Target, a MoaF-like domain-containing protein from Bacteroidota: MKNSLTGKTFLADLGAFKSELFFESENSLVFKIVDGGGPGEQGHTEKVQITISQVRPQVYMVAWKEATGATVTHIEDHENGILYSNATLPDGSFYPMKGTIRIL

Starting binder, a 120-residue nanobody: QVQLQESGGGLVQPGGSLRLSCAASGSIRKFLQLGWYRQDPGKGRELVALINFLGGTTYAGSVKGRFTISRDNAKNTVYLEMSSLKPEDTAVYYCNAKEGVDINDIEDFWGQGTQVTVSS

In silico complex, binder last:
Amino acid sequence: MKNSLTGKTFLADLGAFKSELFFESENSLVFKIVDGGGPGEQGHTEKVQITISQVRPQVYMVAWKEATGATVTHIEDHENGILYSNATLPDGSFYPMKGTIRIL
Amino acid sequence: QVQLQESGGGLVQPGGSLRLSCAASGSIRKFLQLGWYRQDPGKGRELVALINFLGGTTYAGSVKGRFTISRDNAKNTVYLEMSSLKPEDTAVYYCNAKEGVDINDIEDFWGQGTQVTVSS
Repeated sequence: MKNSLTGKTFLADLGAFKSELFFESENSLVFKIVDGGGPGEQGHTEKVQITISQVRPQVYMVAWKEATGATVTHIEDHENGILYSNATLPDGSFYPMKGTIRIL
Repeated sequence: QVQLQESGGGLVQPGGSLRLSCAASGSIRKFLQLGWYRQDPGKGRELVALINFLGGTTYAGSVKGRFTISRDNAKNTVYLEMSSLKPEDTAVYYCNAKEGVDINDIEDFWGQGTQVTVSS
């Protein structure tokens, strides 16, 4: 599936932390924690395999699993610059978040 | 509604150490950020230290290297280890927890505070 995100980098601001999201391909993403990371997490960069679906024009659901076992599901509203992110950590802690997303 | 209870304050000599504890009445895992603030009479509360759910920490410049924030999710407790205490660290210390989904609608919960006094 071709989508309009490939080749672009976005800044996700979820309050507690910020990350840069580089959509490397239609099925891969490289994220980097650029603010709010802990010891060993600040500047942390990871390539993940993503599942991406277009919900409507300029709105995507993006989901992945991280090497730690954490899972992340985004709803990325690029029309309005709104990001919904659900993160579930390996210990089961669940963090639904709403913030902003913008192109860099 | 989670309640926060600080303890561990007291009188200490310059150069001494204290450990503050903040016990929550429920799980602290749900909070995006936890922290310690302090306040002198007649002044606003100032940030001392923060810890977020990723383990990211932030310290005020005046305490960096001397204070350490930590959390124990199993005990639902946040700690502030204070060392090399100075008279200017004298203040009421408040525990804070931030909950919310929306970056624009974050709710703060505060403890009642615990007094730290550093004097000879």

The site spans the target's strand at Tyr95 to Lys98 and nearby loops. Binder Arg29 and Leu32 in CDR1 meet target Asp91, Tyr95 and Met97. CDR2 covers target Ala16, Phe17, Gly36, Tyr95 and Met97, while CDR3 runs along target Pro96 to Gly99 and reaches Gly15. Numbering is sequential along each chain, not by an antibody scheme. All structures and outcomes are computed, not measured, with binding judged by how a predictive model scores each interface.

Design 1 is p.Asn52Phe + p.Leu54Phe, in CDR2. Asn52 hydrogen-bonds to the backbone of target Ala16 and Gly36, and Leu54 rests on target Phe17. Predicted binding is improved, and both swaps enter the running best. The pose shifts: both rings reach target Ile33, Phe52 also meets target Phe17, and binder Phe53 gains target Ala87. Broader hydrophobic contact may explain the gain, though neither swap is isolated.

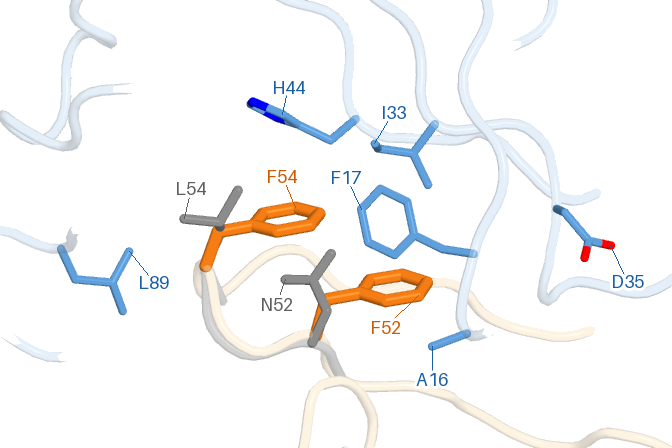
Swaps p.Asn52Phe + p.Leu54Phe near target Phe17 and Ile33, the old binder overlaid on the new pose, with old side chains gray, new ones orange and target residues blue. These views use one predicted model apiece and draw its polar contacts as dashes; the description keeps to bonds found in a majority of the models.

Design 2 is p.Arg29Phe + p.Thr58Asp. Arg29 forms a salt bridge with target Asp91 and hydrogen bonds with Ser93 and Tyr95; Thr58 grazes target Gly36 and Gly37. The design ranks far worse, and no reliable pose emerges. Losing the salt bridge or bringing a negative charge near target Asp35 could each contribute.

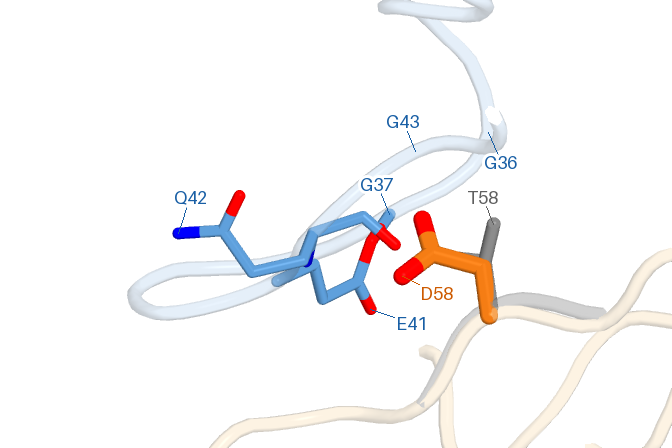
Swap p.Thr58Asp, overlaid on the earlier pose, beside target Gly36, Gly37 and Glu41.

Design 3 is p.Phe53Val + p.Ile106Phe. Phe53 lies against target Phe17, Ala87, Leu89, Tyr95 and Met97, and Ile106 in CDR3 touches target Gly15. Predicted binding is greatly reduced. The model cannot place the binder with confidence. Valine may be too small for that hydrophobic patch, but the second swap confounds this reading.

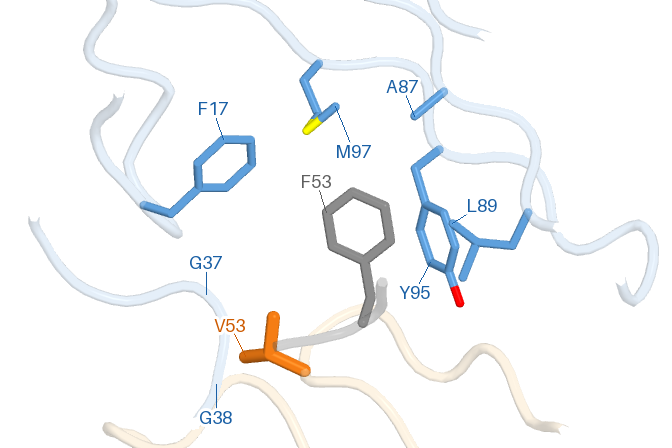
Swap p.Phe53Val among target Phe17, Leu89, Tyr95 and Met97.

Design 4, p.Phe53Ile + p.Ile103Pro, changes the same ring together with Ile103, which contacts target Asp13, Leu14, Gly15 and Gly99 and pairs with the backbone of Lys98. It is far inferior by the score, and its pose is uncertain. Isoleucine lacks a flat aromatic face and proline lacks a backbone NH, so either could be responsible.

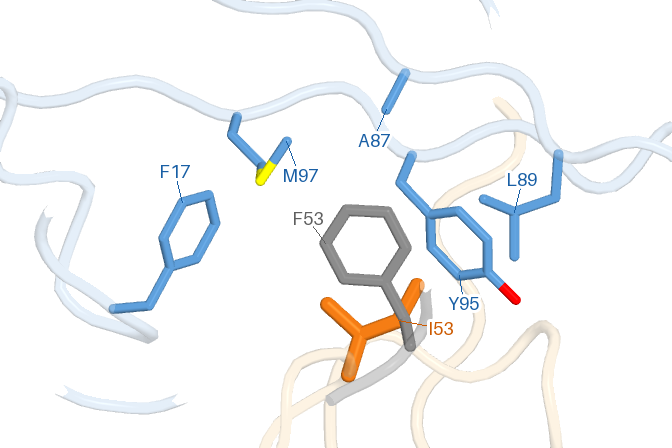
Swap p.Phe53Ile with target Phe17, Ala87, Tyr95 and Met97.

Design 5, p.Phe52Tyr, adds a hydroxyl to the ring lying on target Phe17 and Ile33. Predicted binding is essentially unchanged, and the swap is not kept. Tyr52 retains target Phe17 and trades Ile33 for Asp35, apparently an even exchange.

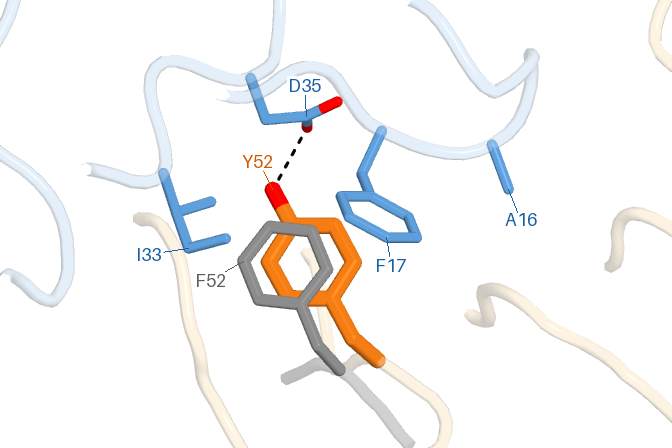
Swap p.Phe52Tyr near target Phe17, Ile33 and Asp35.

Design 6 is p.Phe52Tyr + p.Phe53Leu, altering both the ring on target Ile33 and its neighbor on the Phe17, Tyr95 and Met97 patch. It ranks far worse and yields no dependable pose. Because Tyr52 alone is neutral, Leu53 is the likely cause, suggesting that this patch needs an aromatic ring as well as hydrophobicity.

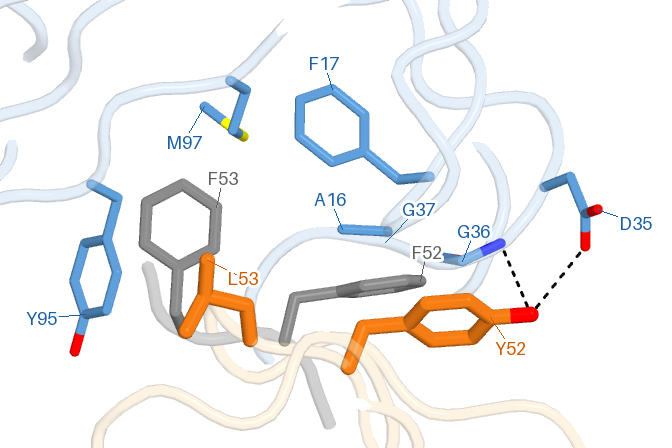
Swaps p.Phe52Tyr + p.Phe53Leu with target Phe17, Asp35, Tyr95 and Met97.

Design 7 is p.Leu50Phe + p.Gly100Lys. Leu50 in CDR2 sits against target Gly36, and Gly100 in CDR3 just brushes target Pro96. Predicted binding falls sharply, leaving the pose unresolved. Both swaps add bulk near the target and may crowd it.

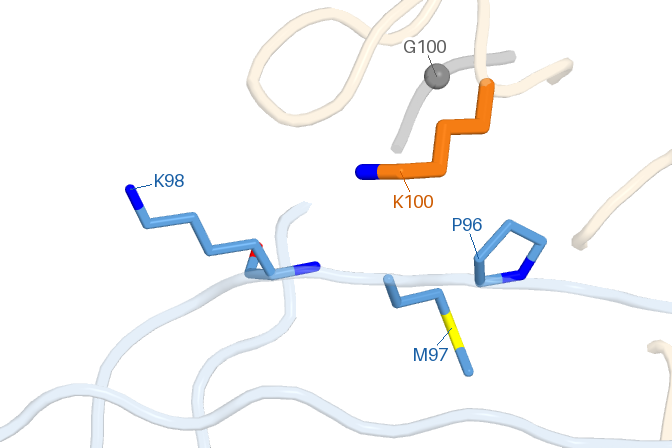
Swap p.Gly100Lys beside target Pro96, Met97 and Lys98.

Design 8, p.Ile103Lys, replaces the CDR3 side chain lying over target Asp13, Leu14, Gly15 and Gly99. It is superior by the score and becomes the running best. Lys103 keeps the backbone bond to target Lys98 and adds a salt bridge with Asp13 and a hydrogen bond to Thr100. Lysine probably suits this spot because its long stem preserves packing while its charged tip reaches the acid.

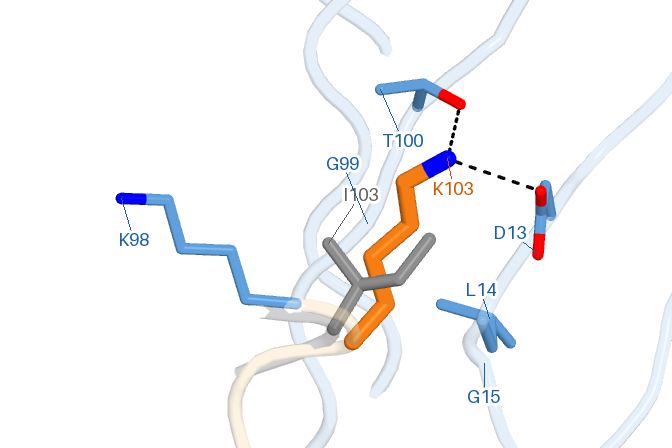
Swap p.Ile103Lys with target Asp13, Leu14, Lys98 and Thr100.

Design 9 is p.Arg29Ser. In the running best, Arg29 now makes only a backbone hydrogen bond to target Tyr95. The ranking stays about level, and arginine is retained. Ser29 makes the same bond, so the long charged side chain appears dispensable in this pose.

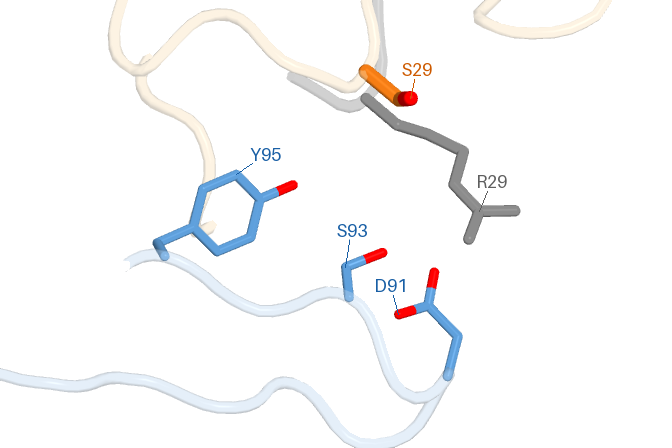
Swap p.Arg29Ser near target Asp91, Ser93 and Tyr95.

Design 10 is p.Phe52Asn + p.Thr58Lys. Phe52 contacts target Phe17 and Ile33, while Thr58 now rests on target Asp35. Predicted binding is improved, and both swaps are carried forward. The restored Asn52 bonds to the backbone of target Gly36, and Lys58 forms a salt bridge with Asp35. Binder Thr57 gains a backbone bond with target Gly38, and binder Tyr59 settles on target Pro39. Charge pairing and a closer fit to this glycine-rich loop plausibly outweigh the lost ring, although the swaps cannot be credited separately.

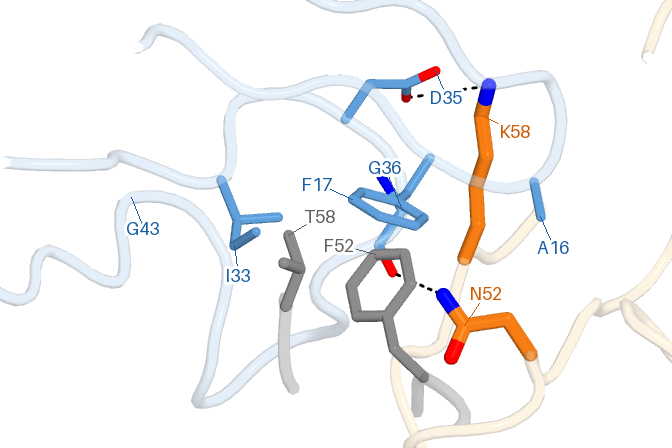
Swaps p.Phe52Asn + p.Thr58Lys with target Phe17, Ile33, Asp35 and Gly36.

Design 11 is p.Thr57Phe + p.Val101Phe. Thr57 pairs with the backbone of target Gly38; Val101 covers target Pro96 and Met97 and pairs with Lys98. The design ranks worse. Phe57 touches target Glu41 instead of Gly38, and Phe101 adds target Tyr95, but binder Asp102 loses its salt bridge to target Lys98. The extra packing seems not to repay the lost polar bonds.

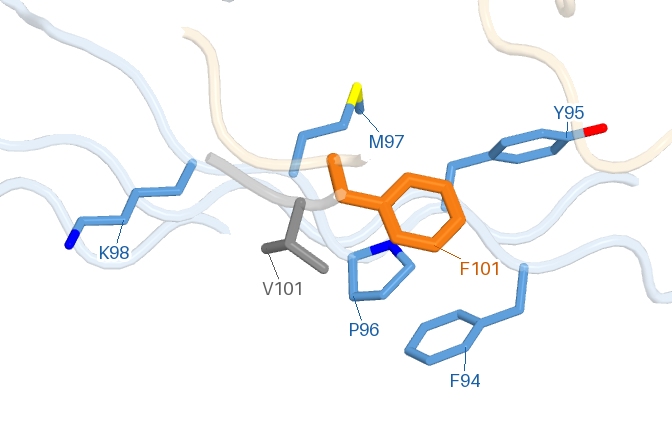
Swap p.Val101Phe along target Tyr95 to Lys98.

Design 12, p.Leu32Phe, enlarges the CDR1 residue resting on target Tyr95 and Met97. Predicted binding is reduced. Phe32 leaves both for target Ala16, and binder Tyr59 loses target Pro39. The ring probably does not fit the space that leucine fills.

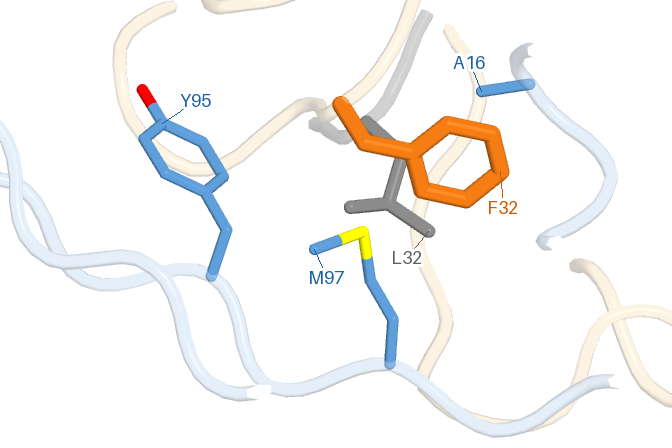
Swap p.Leu32Phe with target Ala16, Tyr95 and Met97.

Design 13 is p.Arg29Gln + p.Asp102Ser. Arg29 makes its backbone bond to target Tyr95, and Asp102 forms a salt bridge with target Lys98. The result is far inferior by the score. Gln29 keeps its bond and adds one to target Ser93, whereas Ser102 touches Lys98 without pairing charges, and CDR2 loses target Gly38 and Pro39. Since position 29 tolerates serine, the missing acid is the likelier cause.

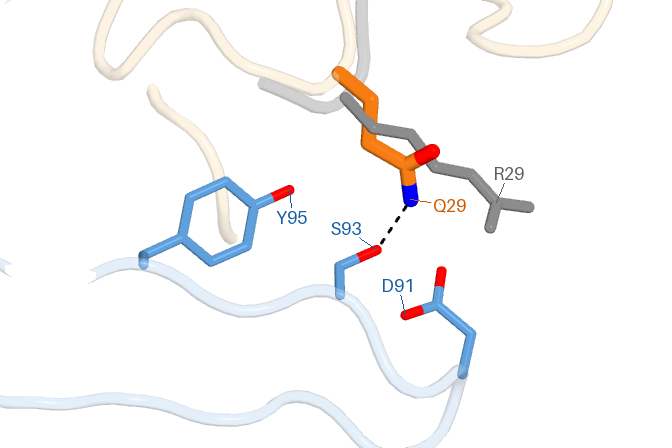
Swap p.Arg29Gln near target Asp91, Ser93 and Tyr95.

Design 14, p.Asp102Glu, lengthens the acid paired with target Lys98 by one methylene. Predicted binding is greatly reduced. Glu102 finds no stable partner, and binder Val101 lifts off target Pro96 and Met97. Charge alone is apparently insufficient; aspartate's shorter reach seems to keep this part of CDR3 seated.

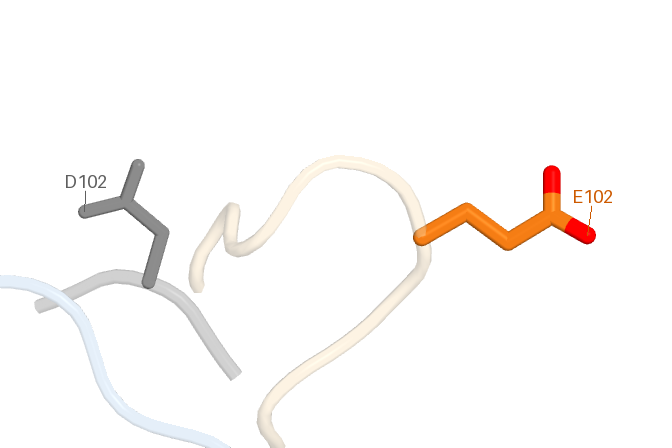
Swap p.Asp102Glu, with the old binder overlaid on the new pose and no target residue near enough to draw.

Design 15 is p.Leu32Ile + p.Val101Ser. Both old residues touch target Met97, with Leu32 also on Tyr95 and Val101 on Pro96 and the Lys98 backbone. It ranks far worse. Ile32 retains only target Tyr95, and Ser101 merely skims Pro96, without the backbone bond. Together the swaps likely strip hydrophobic cover from the target strand.

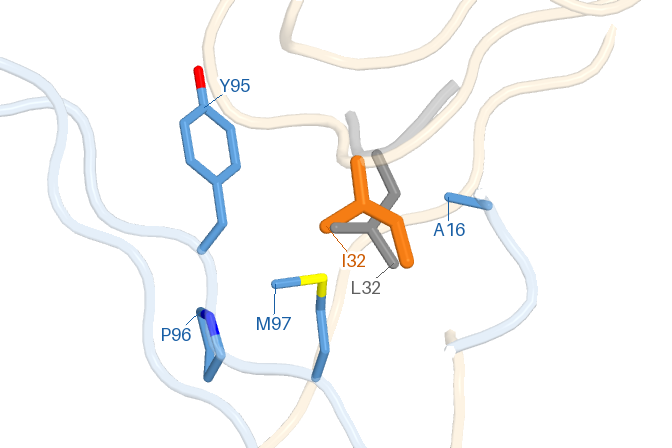
Swap p.Leu32Ile beside target Tyr95, Pro96 and Met97.

Design 16 is p.Phe53Met + p.Phe54Ser. Phe53 occupies the hydrophobic patch, and Phe54 now leans on target Phe17. Predicted binding drops steeply. Met53 keeps target Phe17, Tyr95 and Met97 but misses Ala87 and Leu89, while Ser54 only grazes Leu89. CDR2 also releases target Gly38 and Pro39. Removing both rings probably leaves too little surface to hold the loop in place.

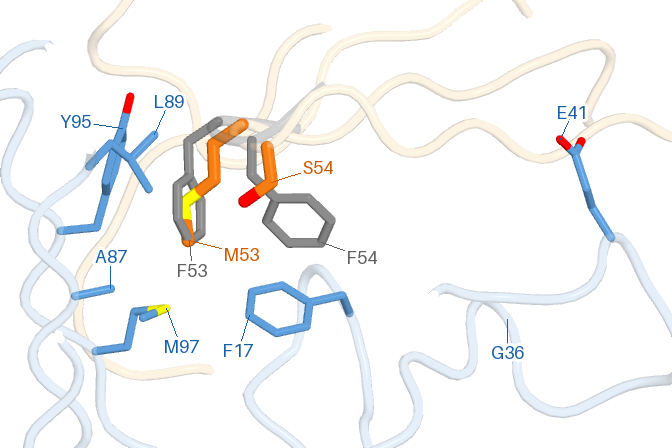
Swaps p.Phe53Met + p.Phe54Ser with target Phe17, Ala87, Leu89, Tyr95 and Met97.

Design 17 is p.Phe53Glu + p.Lys103Leu, changing the ring on the hydrophobic patch and the partner of target Asp13. It is far inferior by the score, with no trustworthy pose. Glutamate would bury a charge among nonpolar residues, and leucine cannot form the salt bridge; both may contribute.

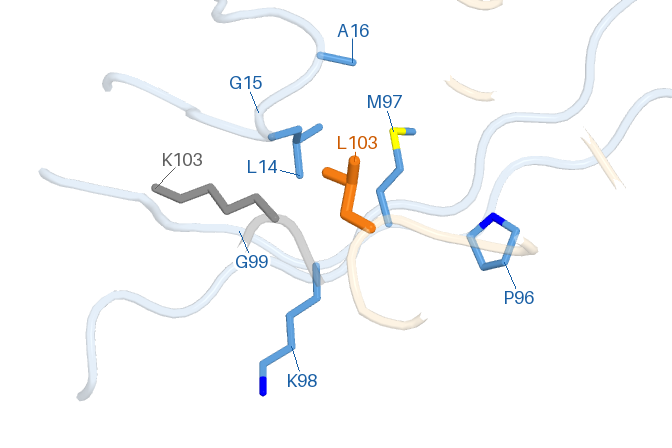
Swap p.Lys103Leu, overlaid on the earlier pose, near target Leu14, Gly15, Lys98 and Gly99.

Design 18 is p.Thr57Trp + p.Asp102Tyr, at the residues bonded to target Gly38 and Lys98, respectively. Predicted binding is reduced. Trp57 lies on target Pro39, and Tyr102 moves to target Tyr84, Asn86 and Pro96, hydrogen-bonding to Asn86. These contacts may only partly offset the lost backbone bond, salt bridge and binder Val101 packing.

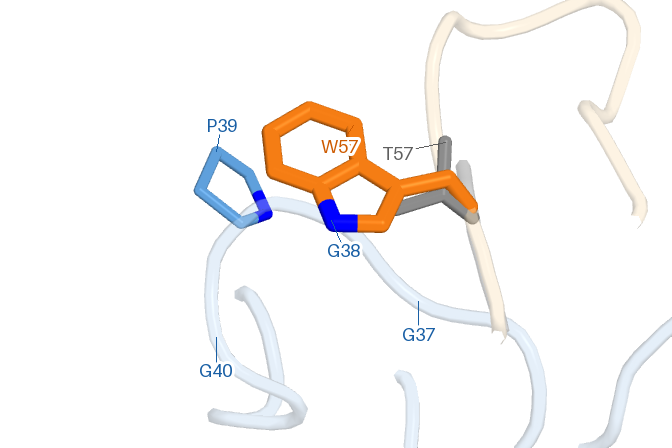
Swap p.Thr57Trp beside target Gly37 to Gly40.

The overall best is design 10, carrying p.Leu54Phe + p.Thr58Lys + p.Ile103Lys relative to the start. It ranks far better than the starting nanobody, and its predicted interface is moderately confident.

Final binder: QVQLQESGGGLVQPGGSLRLSCAASGSIRKFLQLGWYRQDPGKGRELVALINFFGGTKYAGSVKGRFTISRDNAKNTVYLEMSSLKPEDTAVYYCNAKEGVDKNDIEDFWGQGTQVTVSS

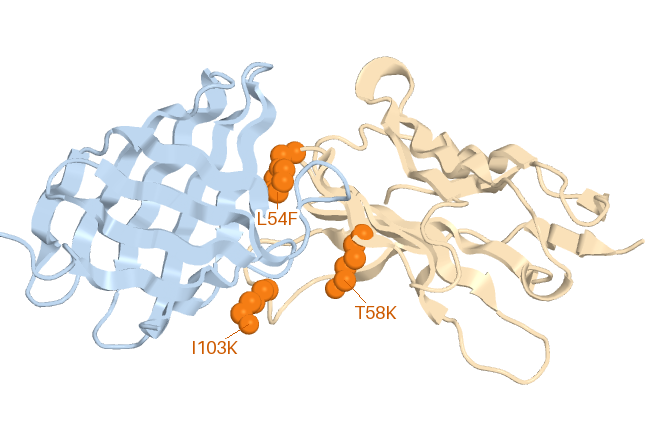
The final complex, with the target pale blue, the binder pale orange and side chains that differ from the start as orange spheres.

For this target, the predictions favor a hydrophobic center bordered by matched charges. Binder Phe53 fills the patch of target Phe17, Ala87, Leu89, Tyr95 and Met97, supported by Phe54 on target Phe17 and by medium-sized aliphatic Leu32 and Val101 on target Met97. At the edges, the favored binder residues are Lys103 for target Asp13, Lys58 for target Asp35 and the short acid Asp102 for target Lys98. Backbone bonds complete the fit, from binder 101 and 103 to target Lys98 and from binder Thr57 to target Gly38. Binder positions 29 and 52 allow some variation.

The clearest swaps to avoid are glutamate at binder 102, phenylalanine at 32 and leucine at 53. On evidence from paired swaps only, the predictions also disfavor other nonaromatic residues at 53, proline at 103, serine at 101, and added bulk at 50, 57, 100 or 101.